# Mutating a minibinder against an IclR-type protein

The target is an HTH iclR-type domain-containing protein, possibly one domain of it: MKPAQPNQSLIDGLACLQALTAHAQPIGSRELGRMLDLEPTRVNRLLKTLAYVGLAQQDAQRKYLPGPGIHVLAAQSMRGSGLFRRAIDPLGELFDLELQVAMGVLWGDEVCYLYHVSPGDTPGQGLGREPLYPAALSGVGQALLAEMTDEQVTDLYEGPESGRHVIVPPAPVKLSGRGGLLPALKRARKQGYALSTTPESGGDRTLAIVLPGTPDVAIGVAGQFDDASVPMLLGRLRATATEIDTAGPA

The starting minibinder is: MTLEEILKYLEKIYQEVKDQTVSISALEELDKVLEELKKNIDSEVVIYQIAKLQIIVQKAIKTGKISGLLFMLQHQLEQVIIFFKKYIEREEKR

The predicted pose of the binder on its target:
């Protein structure tokens, strides 16, 4: 919901910060201003402020890149919730299924996979390497979207403020009618899990649920499995979610 | 154009965007290539990523203004390339 009086300086500063984290190379204030269509002097002040508080930094050529404060905020957030500490071992127990194992959160119309491991990966390969993925086309994403109301989902894709916290606004998706997103989310709410299929991969499927104790986080498994396997896989996912929810703070 | 030739073309345009040398005429050509690509692939993810890119490309064409869109273009071209590479790898295994 849009605040009555949004702080534009904060919005612009966060847009600069997001651009720094998404850009592959250090960038100067004039170049960033051109890219975001913001005045260079305004961008320079925003970047200097972000650097002052440690969320950005300058290199030897006076170009900006993400600062160590981003890692500090992430680490403190994860420590405060205990999510990764509680999740790593329970998620690891799913590896015997020989399926992909994922944990993700929503960022606009996309899923950020905090954990994503394929069969044959080492444990460290699952952290932070995946690109953001369209939520409407992800079982993990659909489980997360199902926690929103139909009005919130509609506003996300078609609302006047769609795309506020993503770099690129959402593309149109079919929301209603047969094969639409809203009916799929209603099914997920009713049955207590999301199940999606990826036809271009030979019918790979994703089975996903939210963590009941932390429903802004979802976990799932993906790969080739038939309908007969769904009850067993869902039981494994629900047991994993319970372990994550009850492990207590680290 | 083959899928590999399309990928090389997308990487060329991506470099032009990064270098800030991309032209409106290049974006007009890109939009046509993207529209044809969507019609000839069956990946919903790649089609969605292309649709996001086309929104930005078409805005640049309509307004004649690229500078304020360069970051969005760079980012979304990168996403299309990433997902299209994965699509090509799967097609080679068929």
């Amino acid at each position: 919901m849009k605040p009555a009086q949004p702080n534009q300086s904060l919005i612009d500063g966060l847009a600069c910060l997001q651009a720094l984290t998404a850009h592959a190379q250090p960038i100067g204030s004039r170049e960033l201003g051109r890219m975001l269509d913001l005045e260079p002097t305004r961008v320079n002040r925003l970047l200097k402020t972000l650097a002052y508080v440690g969320l950005a930094q300058q290199d030897a050529q006076r170009k900006y890149l993400p600062g160590p404060g981003i890692h500090v905020l992430a680490a403190q957030s994860m420590r405060g919730s205990g999510l990764f500490r509680r999740a790593i071992d329970p998620l690891g127990e799913l590896f015997d299924l020989e399926l992909q194992v994922a944990m993700g959160v929503l960022w606009g119309d996309e899923v950020c996979y905090l954990y994503h491991v394929s069969p044959g990966d080492t444990p460290g390969q699952g952290l932070g390497r995946e690109p953001l993925y369209p939520a409407a086309l992800s079982g993990v994403g659909q489980a997360l979207l199902a926690e929103m109301t139909d009005e919130q989902v509609t506003d996300l894709y078609e609302g006047p403020e769609s795309g506020r916290h993503v770099i690129v606004p959402p593309a149109p998706v079919k929301l209603s009618g047969r094969g639409g997103l809203l009916p799929a989310l209603k099914r997920a709410r009713k049955q207590g899990y999301a199940l999606s299929t990826t036809p271009e991969s030979g019918g790979d499927r994703t089975l996903a649920i939210v963590l009941p104790g932390t429903p802004d986080v979802a976990i799932g498994v993906a790969g080739q499995f038939d309908d007969a396997s769904v009850p067993m896989l869902l039981g494994r996912l629900r047991a994993t979610a319970t372990e994550i929810d009850t492990a207590g703070p680290a | 154009m083959t899928l590999e030739e399309i990928l090389k073309y997308l990487e060329k345009i991506y470099q032009e965007v990064k270098d800030q040398t991309v032209s409106i005429s290049a974006l007009e050509e890109l939009d046509k290539v993207l529209e044809e690509l969507k019609k000839n692939i069956d990946s919903e993810v790649v089609i969605y990523q292309i649709a996001k890119l086309q929104i930005i490309v078409q805005k640049a064409i309509k307004t004649g203004k690229i500078s304020g869109l360069l970051f969005m273009l760079q980012h979304q071209l990168e996403q299309v390339i990433i997902f299209f590479k994965k699509y090509i790898e799967r097609e080679e295994k068929r």

The target's site includes a helical patch around Ala22 and Met35, acidic Asp109 and Glu110, and loops spanning Glu130 to Leu137, Ile167 to Val173 and Pro199 to Ser201. The binder meets it mainly with helices 3 and 4.

Nothing here is measured in a lab: structures and outcomes alike are computed predictions. Each mutant is compared with the baseline, the best design so far. Mutations always refer to the binder.

## Lys52Leu + His75Met

Lys52 forms salt bridges with target Asp109 and Glu110, and His75 rests on target Ile167. Against the baseline, predicted binding is far worse. No reliable pose emerges, though leaving two acids without their lysine is a plausible cause.

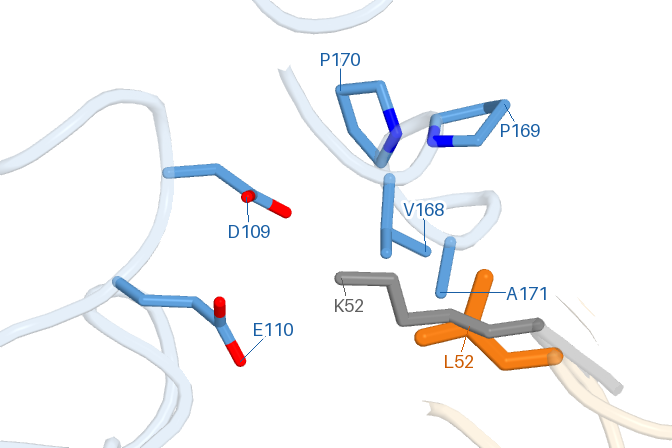
Lys52Leu near target Asp109 and Glu110, with the old side chain gray, the new one orange and target residues blue. In every panel, a dashed line is a polar contact in that particular model; some don't hold up in repeat predictions, and the text doesn't count them.

## Gln49Glu + Arg90Glu

Gln49 grazes target Glu110, Leu132 and Pro134, while Arg90 lies against target Ser201. Predicted binding after these mutations is about unchanged, so the baseline stays. Glu49 settles on Pro134 and Glu90 leaves Ser201, suggesting that contact matters little.

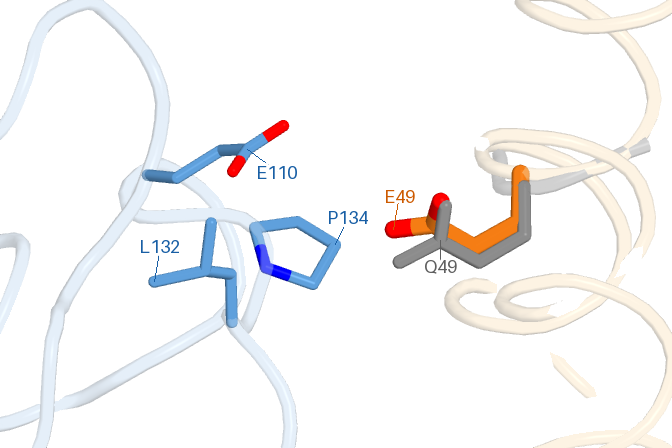
Gln49Glu with target Glu110, Leu132 and Pro134.

## Ala51Gly + Ile55Leu + Leu69Phe

Ile55 rests on target Ala171, which Ala51 only brushes, and Leu69 skims target Met35. Should the binder carry all three, its affinity is expected to hold steady, and they are not kept. The new residues make only glancing contacts, as befits the interface's edge.

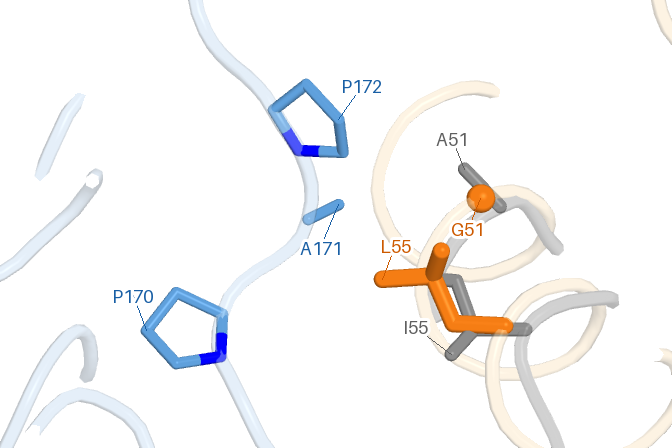
Ile55Leu and Ala51Gly with target Pro170, Ala171 and Pro172.

## Gln20Phe + His75Tyr

Gln20 hydrogen-bonds to target Glu31 and Arg34, and His75 touches target Ile167. The prediction flags affinity as up, making this the new baseline. Phe20 lies across Glu31, Arg34 and Met35 of the target, while Tyr75 spans its Ala22 and Ile167. Either ring may help by burying more nonpolar surface.

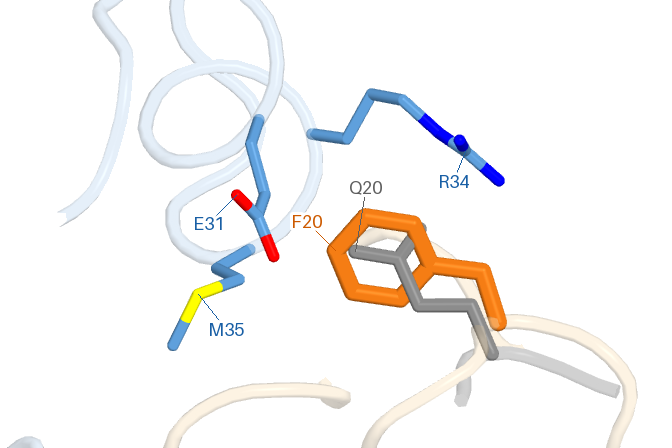
Gln20Phe with target Glu31, Arg34 and Met35.

## Lys52Gly + Ile55Val

Lys52 pairs with target Asp109 and Glu110, and Ile55 contacts target Ala171. This form is predicted to grip less tightly. Val55 shifts to target Pro172, and Gly52 has no side chain to reach the acids. The lost salt bridges are again a likely cost, and glycine may also loosen the helix.

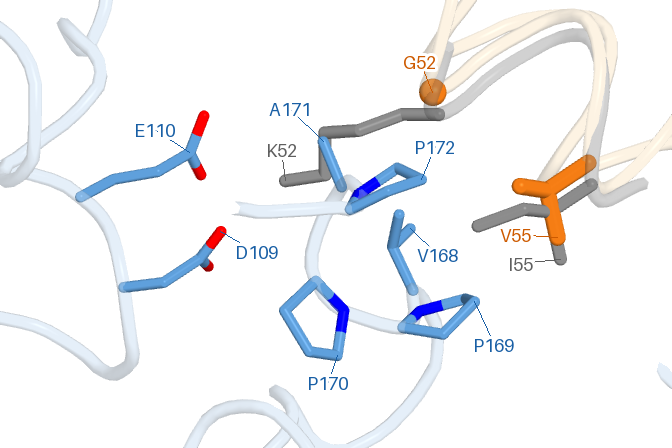
Lys52Gly and Ile55Val with target Asp109, Glu110 and Val168 to Pro172.

## Val45Ala + Tyr75Asn

Val45 nestles against target Tyr133, Pro134 and Leu137, and Tyr75 covers target Ala22 and Ile167. Set against the baseline, the mutant's modelled binding is worse. Ala45 keeps only Tyr133 and Asn75 just grazes Ala22, so both probably leave nonpolar surface uncovered.

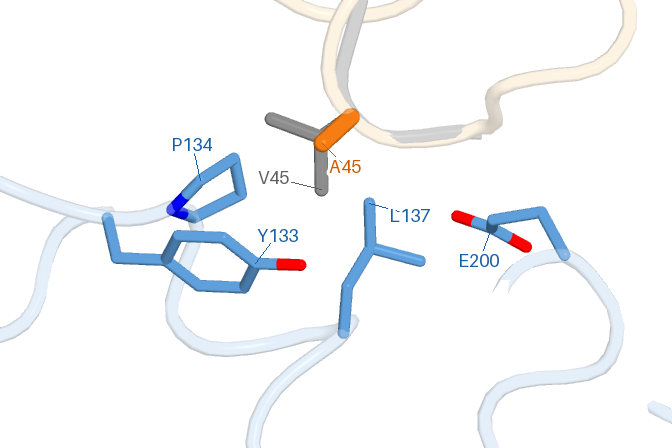
Val45Ala with target Tyr133, Pro134, Leu137 and Glu200.

## Phe20Leu + Tyr48Leu + Arg94Lys

Phe20 covers target Glu31, Arg34 and Met35. Tyr48 hydrogen-bonds to target Asp109 and the Ala171 backbone, and Arg94 to the target's Glu200 backbone. Predicted binding after these mutations is reduced. Leu20 keeps only Glu31, and Lys94 finds no steady partner. Leu48 preserves nonpolar contacts but loses both hydrogen bonds, one plausible reason for the drop.

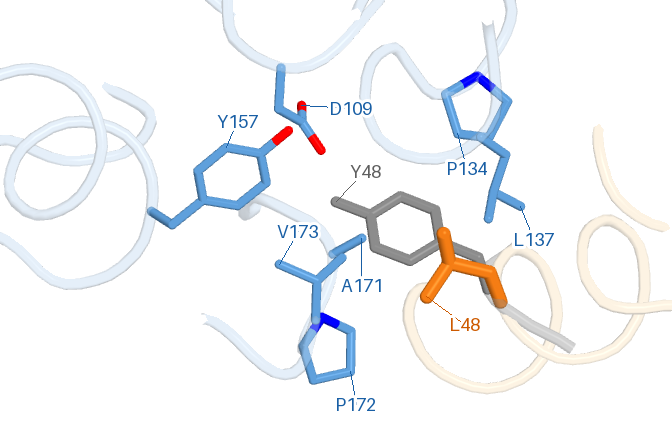
Tyr48Leu with target Asp109, Pro134, Leu137, Ala171 and Val173.

## Gln49Asn + Gln79Lys

Gln49 skims target Glu110, Leu132 and Pro134, and Gln79 hardly reaches target Pro131. With both mutations, affinity is expected to rise, and this becomes the baseline. Asn49 stays peripheral, while Lys79 forms a salt bridge with Glu110 and a hydrogen bond to the Leu132 backbone. Another positive charge beside the acidic patch is the likelier explanation, though it is not tested alone.

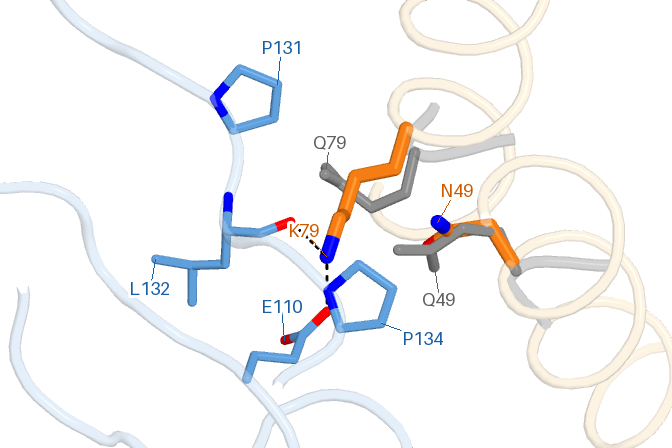
Gln79Lys and Gln49Asn with target Glu110, Pro131, Leu132 and Pro134.

## Ile56Val + Ser67Lys + Lys86Arg

Ile56 touches target Val168, Ser67 brushes target Arg34, and Lys86 pairs with target Glu130. Computed affinity goes up, and all three enter the baseline. Val56 and Arg86 keep the same partners, while Lys67 gains a salt bridge to target Asp37. The binder's Phe71 also forms a backbone hydrogen bond with target Met35. The added charge pair may drive the gain.

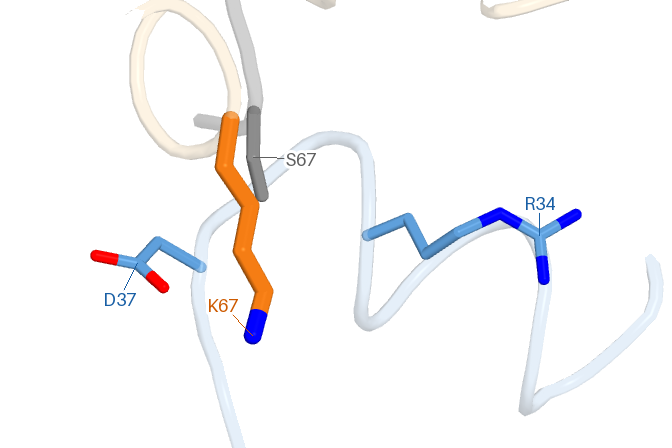
Ser67Lys with target Arg34 and Asp37.

## Ile55Phe + Tyr75Ile

Ile55 sits on target Ala171, and Tyr75 on target Ala22 and Ile167. This form is modelled as holding the target less tightly. Phe55 moves to target Pro169, while Ile75 loses Ile167 and scarcely meets Ala22. A hydrophobic side chain at 75 may be insufficient without tyrosine's reach.

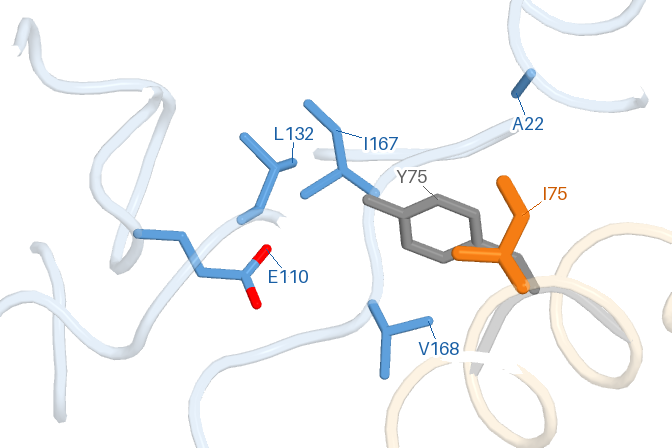
Tyr75Ile with target Ala22, Ile167 and Val168.

## Phe20Asn + Leu70Met

Phe20 lies over target Glu31, Arg34 and Met35, and Leu70 grazes the last two. Predicted binding is judged about equivalent, so the baseline stands. Both new residues make only faint contact. The ring at 20 thus looks dispensable, pointing toward Tyr75 as the source of their earlier joint gain.

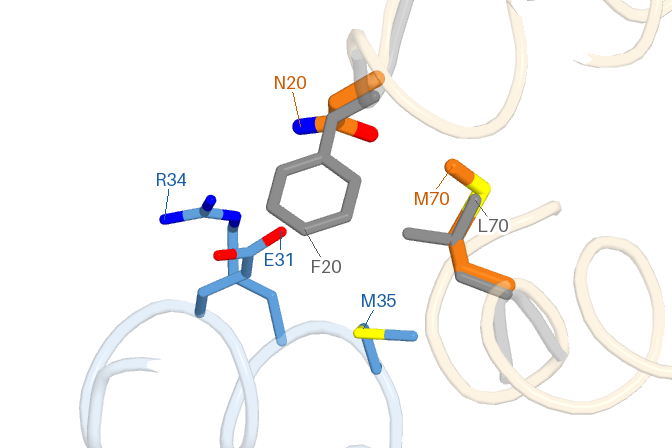
Phe20Asn and Leu70Met with target Glu31, Arg34 and Met35.

## Ile55Pro + Tyr75Phe

Ile55 contacts target Ala171, while Tyr75 spans target Ala22 and Ile167. Binding after this pair is predicted to weaken. Pro55 has no steady contact, and Phe75 keeps only Ile167. Proline may distort helix 3, so the missing hydroxyl cannot be singled out.

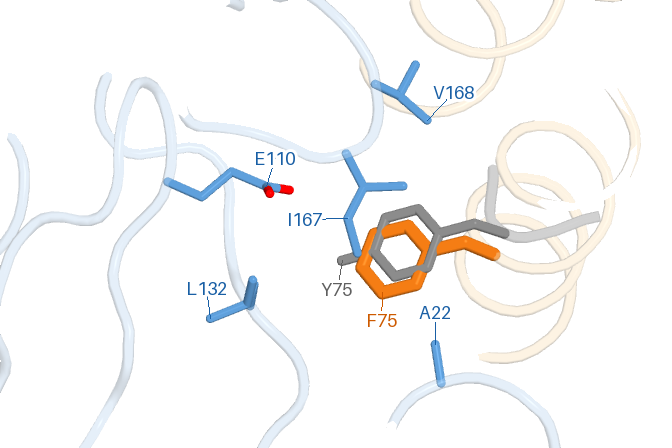
Tyr75Phe with target Ala22, Ile167 and Val168.

## Asn49Gln + Phe71Tyr + Arg90Thr

Asn49 brushes target Pro134, and Arg90 touches target Ser201. Phe71 sits among target Ala19, Ala22, Met35, Leu36 and Ile167. Should the binder carry these mutations, its affinity is expected to fall. Gln49 stays peripheral, Thr90 loses contact, Tyr71 lets go of Ala22, and the binder's Lys67 loses its salt bridge. A hydroxyl may be unwelcome in this nonpolar pocket.

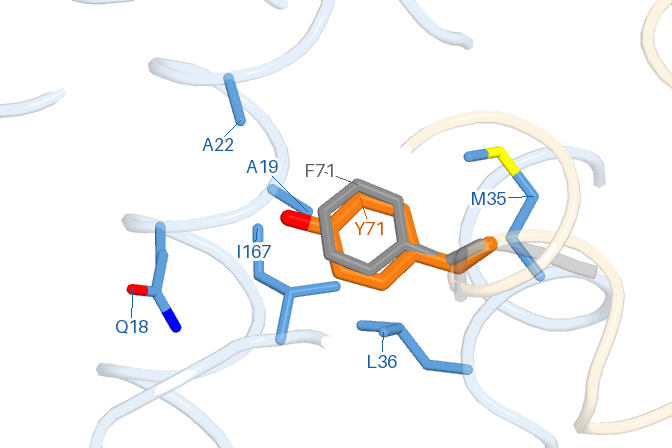
Phe71Tyr with target Ala19, Ala22, Met35, Leu36 and Ile167.

## Asp42Tyr + Glu44Gln

Asp42 skims target Glu200, and Glu44 leans on target Leu137. Computed affinity is essentially flat, and neither mutation is kept. Tyr42 and Gln44 make the same contacts, suggesting that neither negative charge matters much.

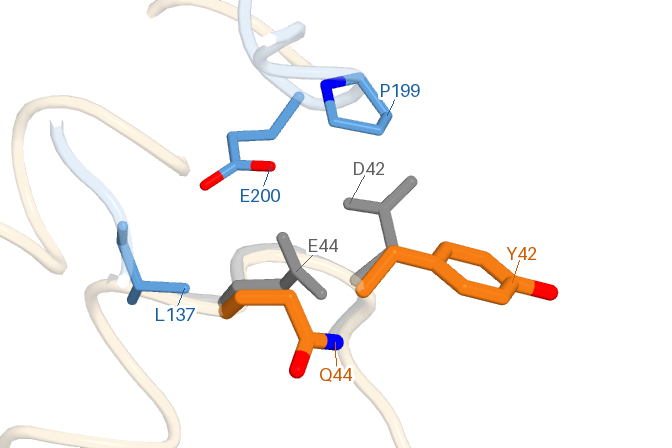
Glu44Gln and Asp42Tyr with target Leu137, Pro199 and Glu200.

## Ser43Asp + Gln76Glu

Ser43 hydrogen-bonds to target Glu200, and Gln76 rests on target Val168. This form is predicted to have a looser grip. Asp43 bonds to the Glu200 backbone but puts one acid beside another, and Glu76 lies close to target Glu110. Charge repulsion is the likely penalty.

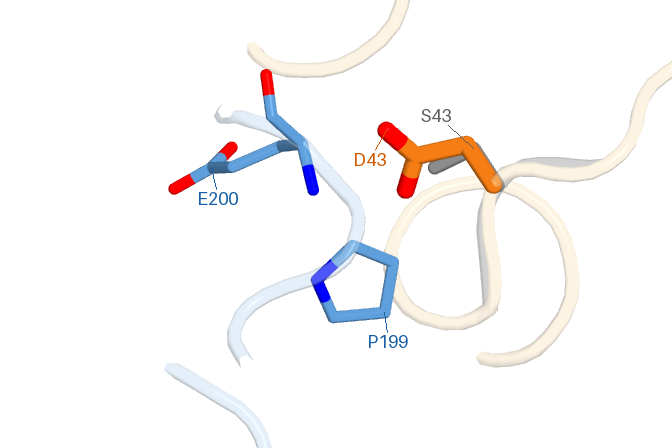
Ser43Asp with target Pro199 and Glu200.

## Leu70Val + Phe71Met

Leu70 grazes target Arg34 and Met35, while Phe71 fills the neighboring nonpolar pocket. Compared with the baseline, modelled binding is about the same, and the pair is not adopted. Val70 meets Met35, and Met71 retains target Ala19, Met35, Leu36 and Ile167. The pocket seems to accept a flexible hydrophobic chain. Met71 loses Ala22 just as Tyr71 does, so that loss alone is unlikely to explain the Tyr71 mutant's decline.

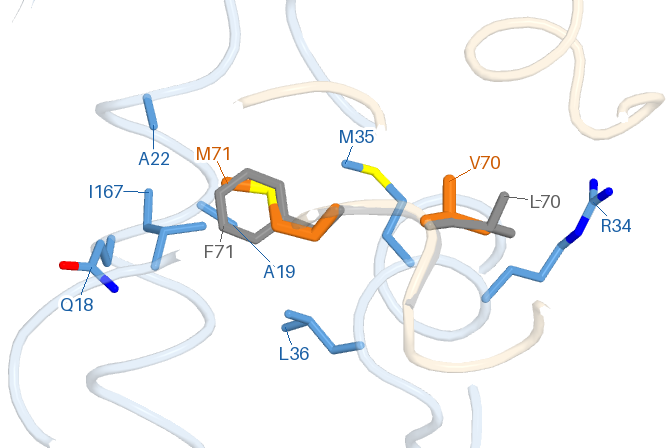
Phe71Met and Leu70Val with target Ala19, Met35, Leu36 and Ile167.

## Phe20Leu + Gln76Met

Phe20 covers target Glu31, Arg34 and Met35, and Gln76 touches target Val168. Predicted binding after these mutations is reduced. Leu20 makes only slight contact, Met76 keeps Val168, and the binder's Lys67 loses its salt bridge to target Asp37. Since Asn20 is tolerated, losing the ring explains little. The broken bridge may matter, but the cause is unclear.

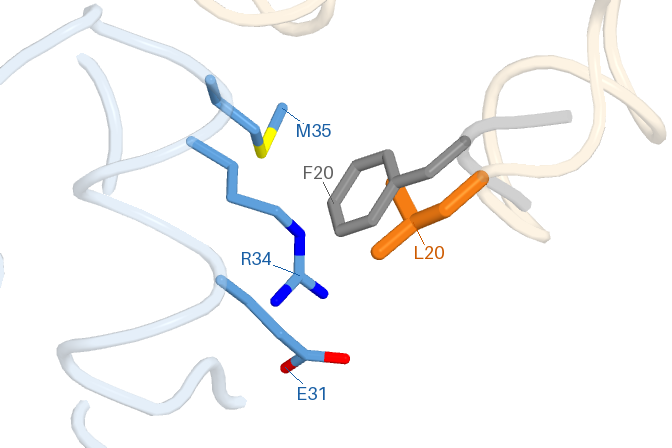
Phe20Leu with target Glu31, Arg34 and Met35.

## The final design

The best design carries Gln20Phe + Gln49Asn + Ile56Val + Ser67Lys + Tyr at 75 (His75Tyr) + Gln79Lys + Lys86Arg. It has a confidently modelled interface and is predicted to bind far better than the start.

Its sequence is: MTLEEILKYLEKIYQEVKDFTVSISALEELDKVLEELKKNIDSEVVIYNIAKLQIVVQKAIKTGKIKGLLFMLQYQLEKVIIFFKRYIEREEKR

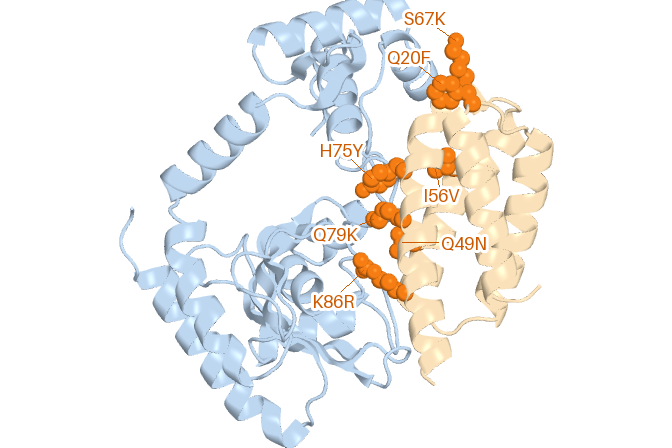
The final complex, with the target pale blue, the binder pale orange and side chains that differ from the start as orange spheres.

## What this target wants

The predictions favor positive charges facing the target's acids: binder Lys52 at Asp109 and Glu110, Lys79 at Glu110, Lys65 and Lys67 at Asp37, and Arg86 or lysine at Glu130.

They also favor well-covered nonpolar patches. Binder position 71 suits phenylalanine or methionine, Tyr75 spans target Ala22 and Ile167, and Val45 covers target Tyr133, Pro134 and Leu137. Binder Tyr48 combines packing with hydrogen bonds. Positions 42, 44, 69 and 70 appear forgiving.

The predictions disfavor removing Lys52, replacing Tyr48 or Tyr75, shrinking Val45, and placing tyrosine at 71, proline at 55 or acids at 43 and 76. Every mutant combines mutations, so each single-position preference remains an inference.